Substitutions in a minibinder against a DUF7513 protein

The target, a DUF7513 domain-containing protein from Halanaeroarchaeum: MTNSFLFGIGFRSKTPSFDPDQEIELMVTGKTDEGYIARVGDSILHIEDAPGGAVDTRIRARVIDFDDETHRGTARYIETIGESSF

The starting design, a 91-residue minibinder: SELSKEEIKEILRIYRASKKPVDFLFELAEKKGDVLLYQPRYWSNETIKKYYRILLKVGLSKEEAKRVLIEVAEEMEYDPEIYKKIEKVLQ

Modelled complex:
């Protein structure tokens, strides 16, 4: 971040970042020619190994990589889950 | 399920450290691993009510809590009518 906010105030982004090996629970939002994706805000995760019919299902996945400049990454499907217990 | 007294204390600590109620929600979601906050199209009625209760617990009025949830939903979805979902649930 350059000097647009000297104290870091108000830099919450519509493009969340993810760390490798992070486990997350999210909805699969679509499918492209290259496979299933989850759009999380304006960030995109390509979901590897998701079962057929995964769109609109809630899954647990492990992040493989994420590029902070493009806001795109990859996560590997672990399992389909129900409603969040949060 | 109901929040324990220990959970409420942690939630209040996070709230006090946050600049705005919206920042509080994202900080709480991050600590819980809750990515659904970024996907409002998929919020169930129960999820909306749970976030609402948390905002009331930290001291927001009913109108302030509703406004915060609408702000999050509008920030995270490209659906200009997403606010209607929140308003219907919280009538």
């Amino acid at each position: 971040m350059t000097n647009s906010f000297l104290f870091g105030i108000g830099f919450r982004s519509k493009t969340p970042s993810f760390d490798p090996d992070q486990e997350i629970e999210l909805m699969v939002t679509g499918k492209t020619d290259e496979g299933y994706i989850a759009r999380v805000g304006d960030s995109i995760l390509h979901i590897e190994d998701a079962p057929g019919g995964a769109v609109d299902t809630r899954i647990r996945a492990r992040v493989i990589d994420f590029d902070d400049e493009t806001h795109r990454g990859t996560a590997r499907y672990i399992e389909t889950i129900g409603e969040s217990s949060f | 399920s109901e929040l324990s007294k220990e959970e409420i204390k942690e939630i209040l600590r996070i709230y006090r450290a946050s600049k705005k109620p919206v920042d509080f929600l994202f900080e709480l979601a991050e600590k819980k691993g809750d990515v659904l906050l970024y996907q409002p199209r998929y919020w169930s009625n129960e999820t909306i009510k749970k976030y609402y209760r948390i905002l009331l617990k930290v001291g927001l009025s009913k109108e302030e809590a509703k406004r915060v949830l609408i702000e999050v939903a509008e920030e995270m979805e490209y659906d200009p009518e997403i606010y209607k979902k929140i308003e219907k649930v919280l009538q």

The target's site comprises strand residues, including E25, L26, M27, V40 and R58, and loops bearing R12, K14 and the terminal F86. The binder meets it with several helices and the loop after helix 2. All structures and outcomes here are computed, and none comes from experiment. Each mutant is made from and compared with the incumbent, the best design so far.

Q: What does K32W do in binder helix 2?

A: Predicted affinity falls. The lysine rests against target F86, whereas tryptophan finds no lasting contact. The binder shifts, and its L28 and D34 also leave F86, suggesting that the large ring fits poorly here.

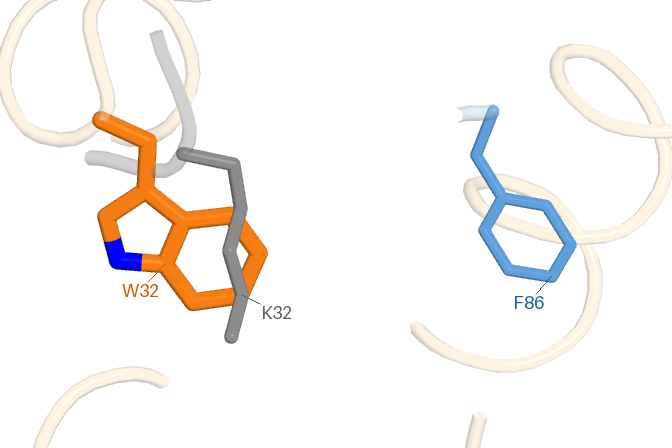
K32W beside target F86, with the old side chain gray, the new one orange and target residues blue. These views use one predicted model apiece and draw its polar contacts as dashes; the discussion ignores those that don't recur across predictions.

Q: How does K50S, in helix 3, fare?

A: It is predicted to be beneficial and becomes the incumbent. The lysine packs on target F86 and hydrogen-bonds to its backbone; serine makes no steady contact in this model. Binder L36 gains target L26 and M27, while binder Y42 loses target D56. These exchanges do not clearly explain the gain.

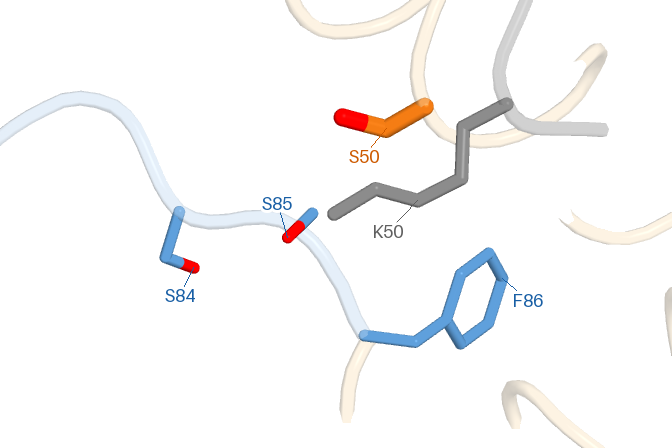
K50S with target S84, S85 and F86.

Q: What follows from Q39K, in the loop after helix 2?

A: Predicted affinity falls sharply. The glutamine hydrogen-bonds to the backbones of target M27 and R39, and with lysine the binder has no reliable placement. An amide both donates and accepts hydrogen bonds, a pairing that this spot probably needs and lysine cannot offer.

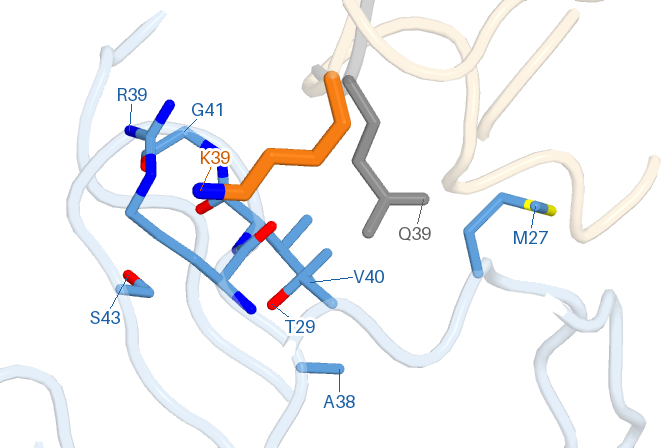
Q39K overlaid on the incumbent's pose, with target M27, T29, R39 and their neighbors.

Q: What happens when the loop substitutions D34E, L36P and E77D come together?

A: They are predicted to destabilize the complex. Binder E34 keeps the salt bridge to target R58 and reaches S84 and F86, but lies near the like-charged E25. Proline trades leucine's packing on target M27 and R58 for E25, and the shorter D77 loses the bridge to target R39. No single substitution can be blamed.

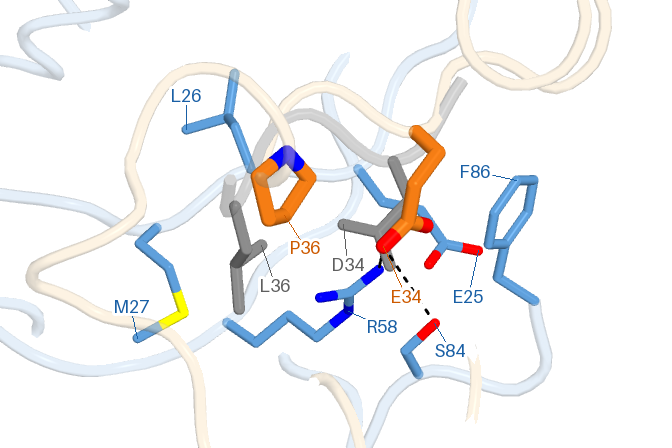
L36P and D34E with target E25, L26, M27, R58, S84 and F86.

Q: What is the effect of E75W, in helix 4?

A: It is predicted to be neutral, and the incumbent stays. A salt bridge to target R12 and a backbone hydrogen bond with K14 give way to packing on target F11, R12 and K14. The new surface contact may offset the lost polar bonds.

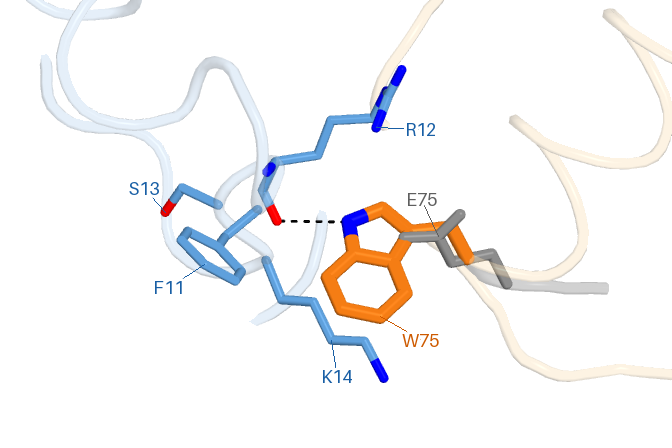
E75W with target F11, R12, S13 and K14.

Q: How does K32E, a charge reversal in helix 2, turn out?

A: The prediction is that it is harmful. Glutamate only grazes target F86, where lysine packs. As the binder shifts, its Y42 regains target D56 but its L36 leaves target L26 and M27. An acid may be unwelcome near the target's terminal carboxylate.

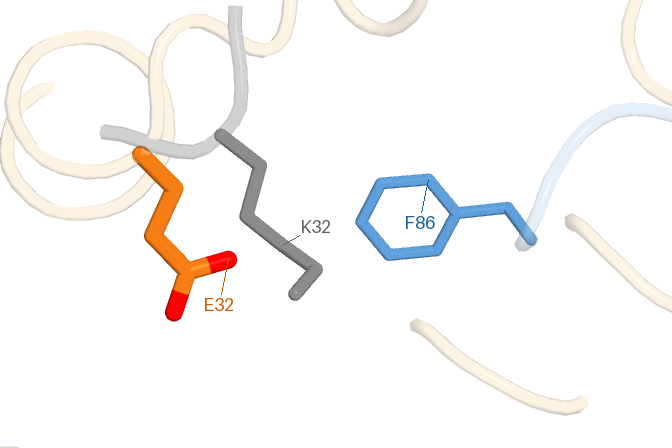
K32E with target F86.

Q: What does L36F do in the loop after helix 2?

A: It is predicted to be strongly deleterious. Phenylalanine keeps leucine's contacts with target L26, M27 and R58 and adds E25, so the contacts do not explain the drop. The rigid ring may simply fit less well.

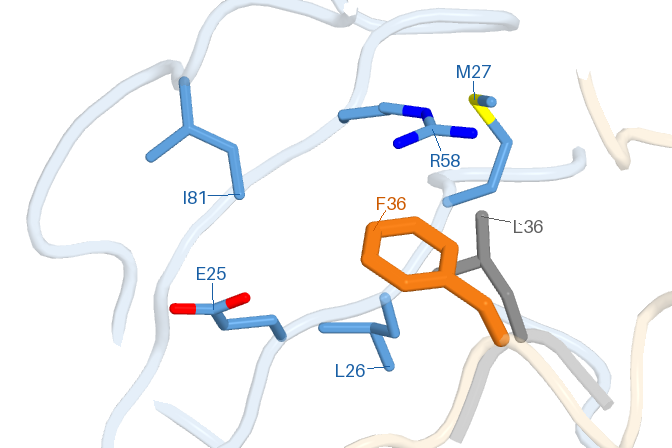
L36F with target E25, L26, M27, R58 and I81.

Q: What comes of combining D23Q and F26E in helix 2 with Q39L?

A: Predicted affinity falls steeply, and no dependable pose emerges. The substitutions remove an acid that pairs with target R12, a ring that packs on it, and the amide that bonds to the target backbone. The last loss echoes Q39K, but the effects cannot be separated.

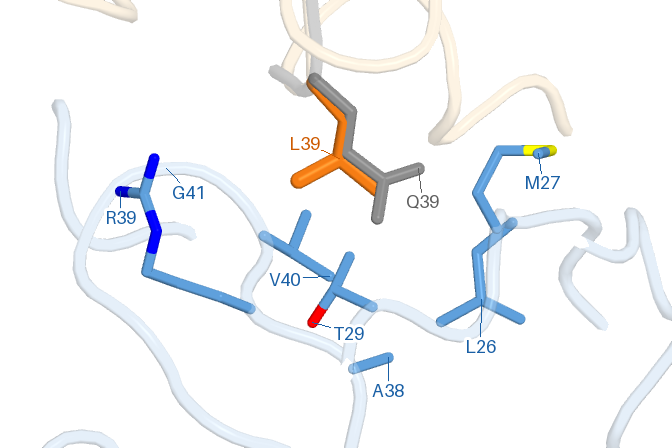
Q39L overlaid on the incumbent's pose, with target M27, R39, V40 and their neighbors.

Q: How does K32L fare in helix 2?

A: It is predicted to destabilize the complex. Leucine fails to keep lysine's contact with target F86, and the pose moves. Since aromatic, acidic and aliphatic replacements all do worse, lysine's flexible reach, and perhaps its charge, seems to matter.

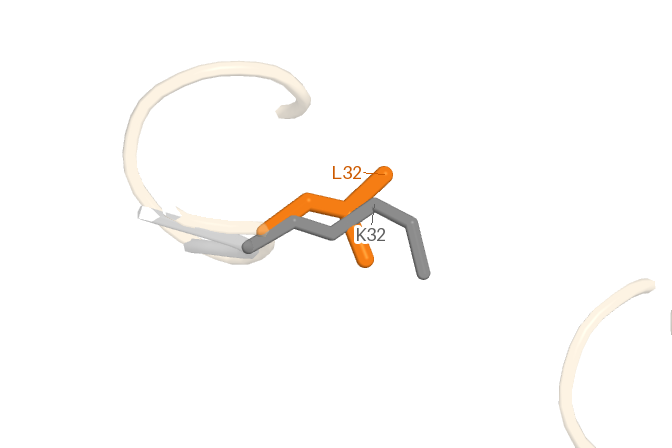
K32L, with the old binder overlaid on the new pose.

Q: What does E77A do in the loop after helix 4?

A: It is predicted to be harmless, without displacing the incumbent. The salt bridge to target R39 disappears and the binder shifts. Binder E75 switches its own bridge from target R12 to K14, and binder K20 meets target F7, which may compensate.

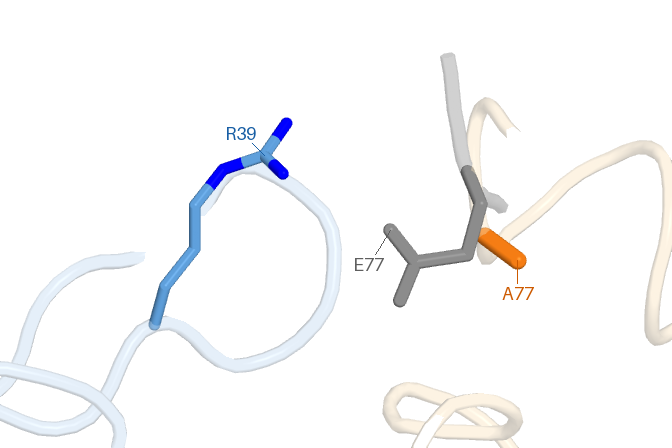
E77A with target R39.

Q: What is the outcome of V35Y, in the loop after helix 2?

A: Predicted affinity rises sharply, making this the new incumbent. Valine packs on target L26 and V40. Tyrosine gives up L26 but spreads across target P16, F18, I24 and V40, hydrogen-bonds to Q22 and keeps the backbone bond with E25. The ring apparently fills a hydrophobic patch, while its hydroxyl finds a partner at the rim.

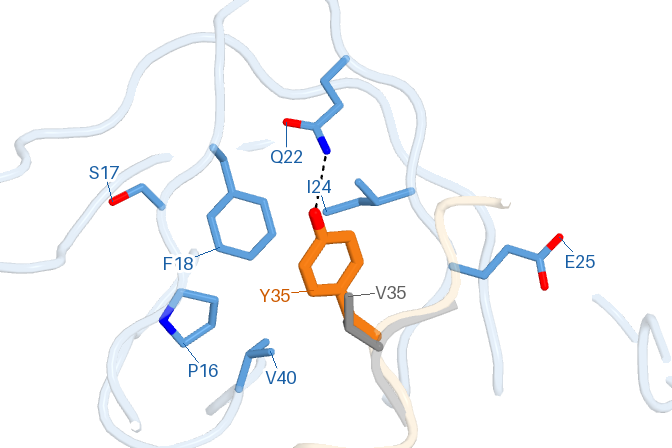
V35Y with target P16, S17, F18, Q22, I24, E25 and V40.

Q: What do S18A and D79P, in loops, and I86V, in helix 5, do together?

A: They are predicted to stabilize the complex and are all carried forward. None of these positions steadily touches the target before or after, so any effect is presumably indirect, perhaps through the binder's shape. Binder R41 gains a hydrogen bond to the backbone of target T29 and a salt bridge with target D56, which binder Y42 also bonds. Binder L36 loses some packing. The credit cannot be divided.

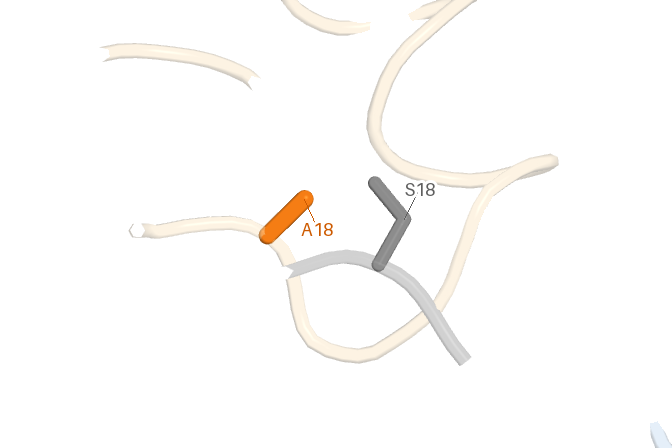
S18A, with no target residue near enough to draw.

Q: How does Y38F, in the loop after helix 2, turn out?

A: Predicted affinity falls. Phenylalanine keeps the packing on target P16 and V40 and the backbone bond with G41, but no longer packs against G41. The binder shifts, and its R41 and Y42 lose their bonds to target T29 and D56. The hydroxyl may help seat the loop.

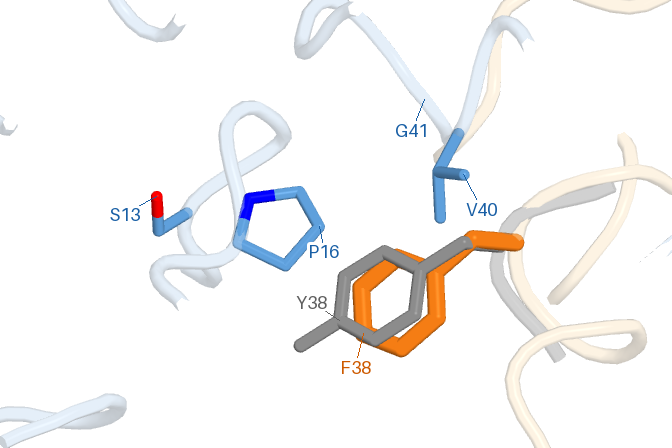
Y38F with target S13, P16, V40 and G41.

Q: What follows from L25N in helix 2, together with Q39E and E77N?

A: The set is predicted to be very harmful, and the binder finds no trustworthy position. In the incumbent, L25 packs on target F86 and E77 now pairs with target K14. Glutamate at binder position 39 also lacks glutamine's hydrogen-bond donor. Any of these losses could contribute.

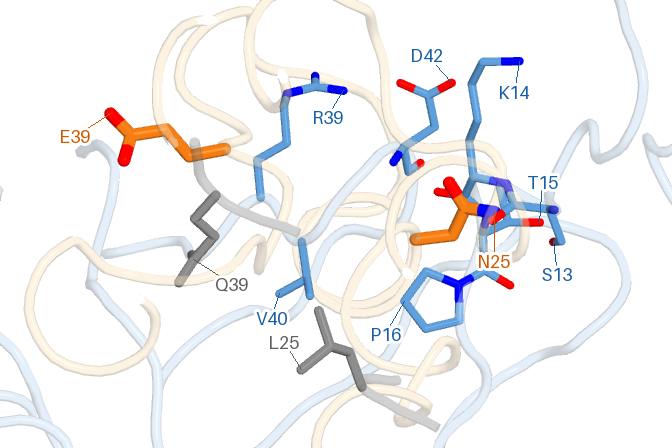
Q39E and L25N overlaid on the incumbent's pose, with target K14, P16, R39, V40 and their neighbors.

Q: What does E77P do after helix 4?

A: It is predicted to be deleterious. Proline loses glutamate's packing and salt bridge with target K14. The pose shifts, costing binder E75 its bridge to target R12 and binder R41 its bonds. Alanine was tolerated in an earlier background, so the acid's new partner or proline's rigidity may account for the difference.

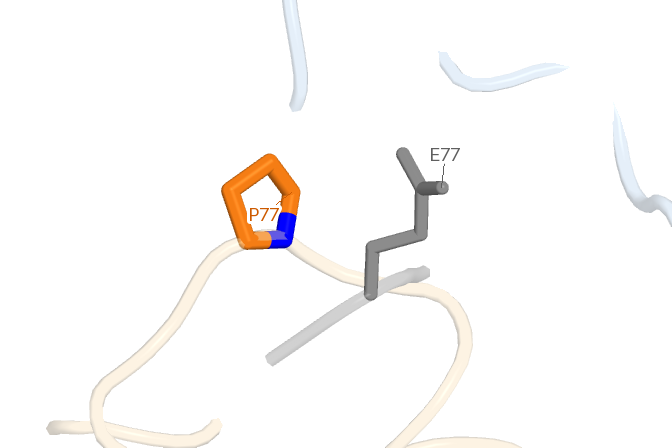
E77P, with the old binder overlaid on the new pose.

Q: How does L36N fare in the loop after helix 2?

A: Predicted affinity falls. By now the leucine only brushes target M27 and S84, and asparagine gains a backbone hydrogen bond with target E25. However, the binder moves, and its R41 and Y42 let go of target T29 and D56. Leucine may help mainly by positioning the loop.

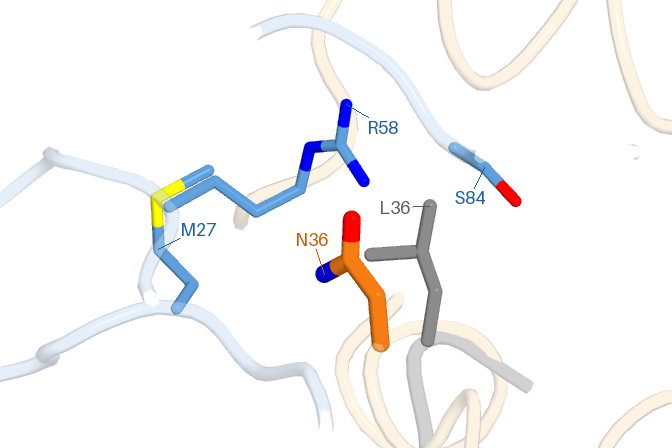
L36N with target M27, R58 and S84.

Q: What is the effect of F26W, in helix 2?

A: It is predicted to destabilize the complex. Both rings pack on target R12, but with tryptophan the pose shifts, binder D23 loses its salt bridge to that arginine, and binder R41 loses its bonds. The larger ring may disturb the arrangement around the arginine.

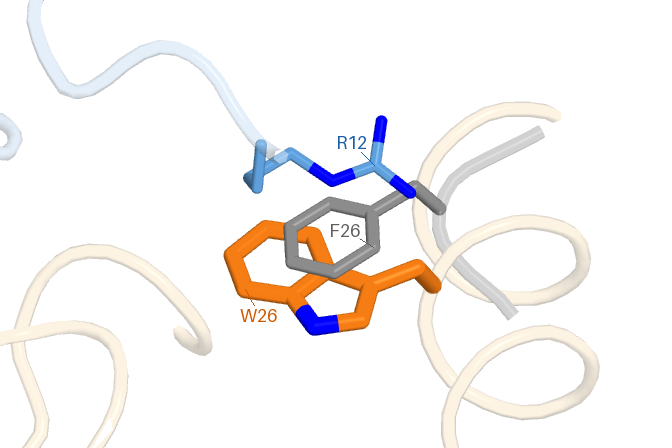
F26W with target R12.

Q: What happens with E77M, after helix 4?

A: It is predicted to be harmful. Methionine scarcely meets target K14 and cannot form glutamate's salt bridge. Binder L36 and T47 gain contacts with target R58, but the bonds of binder R41 and Y42 to target T29 and D56 disappear. Together with E77P, this suggests that the charge matters in this background.

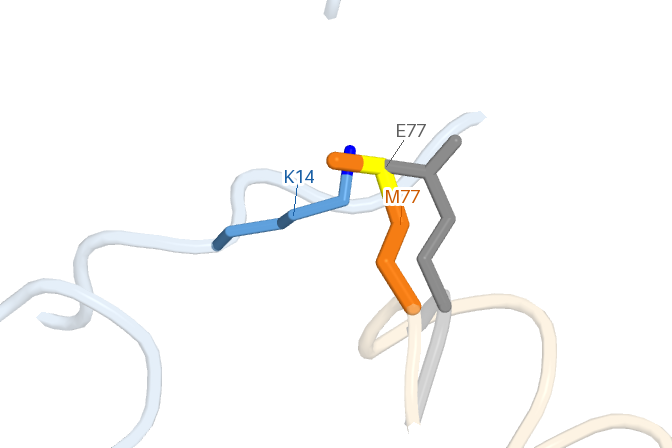
E77M beside target K14, with the old binder overlaid on the new pose.

The best design carries S18A, V35Y, K50S, D79P and I86V. Its modelled interface is confident, and its predicted affinity is far above that of the start.

Its sequence: SELSKEEIKEILRIYRAAKKPVDFLFELAEKKGDYLLYQPRYWSNETIKSYYRILLKVGLSKEEAKRVLIEVAEEMEYPPEIYKKVEKVLQ

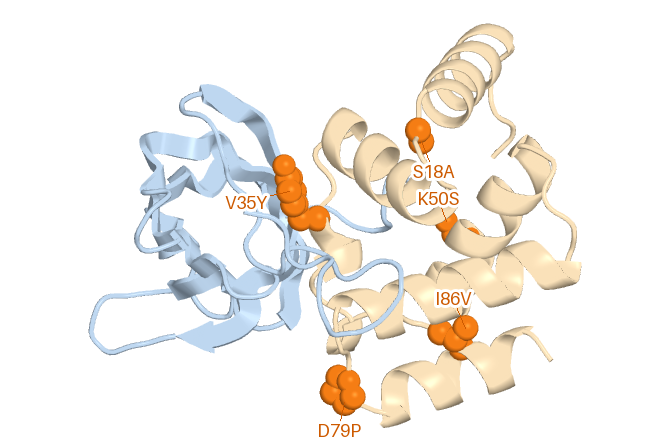
The final complex, with the target pale blue, the binder pale orange and side chains that differ from the start as orange spheres.

The predictions favor a binder anchored by the loop after helix 2. They favor tyrosine at binder position 35 for the patch around target F18, I24 and V40, tyrosine at 38 against target P16 and G41, and glutamine at 39 to bond with the target backbone. Leucine is preferred at 36. Binder R41 and Y42 engage target T29 and D56, and the R41 bonds vanish in several mutants with lower predicted affinity.

On the flanks, target F86 is favorably surrounded by binder L25, L28, A29, K32, Y51 and I54, with the small S50 bonding to its backbone in the final model. Target R12 and K14 are met by binder acids at 23, 75 and 77 and by F26, although tryptophan at 75 and alanine at 77 are tolerated in an earlier background.

The predictions argue against replacing binder Q39 or K32, enlarging F26 or L36, removing the hydroxyl of Y38, or putting proline or methionine at 77. Extra bulk is favored where it appears to fill a patch, as at position 35, and added contacts alone do not guarantee higher predicted affinity.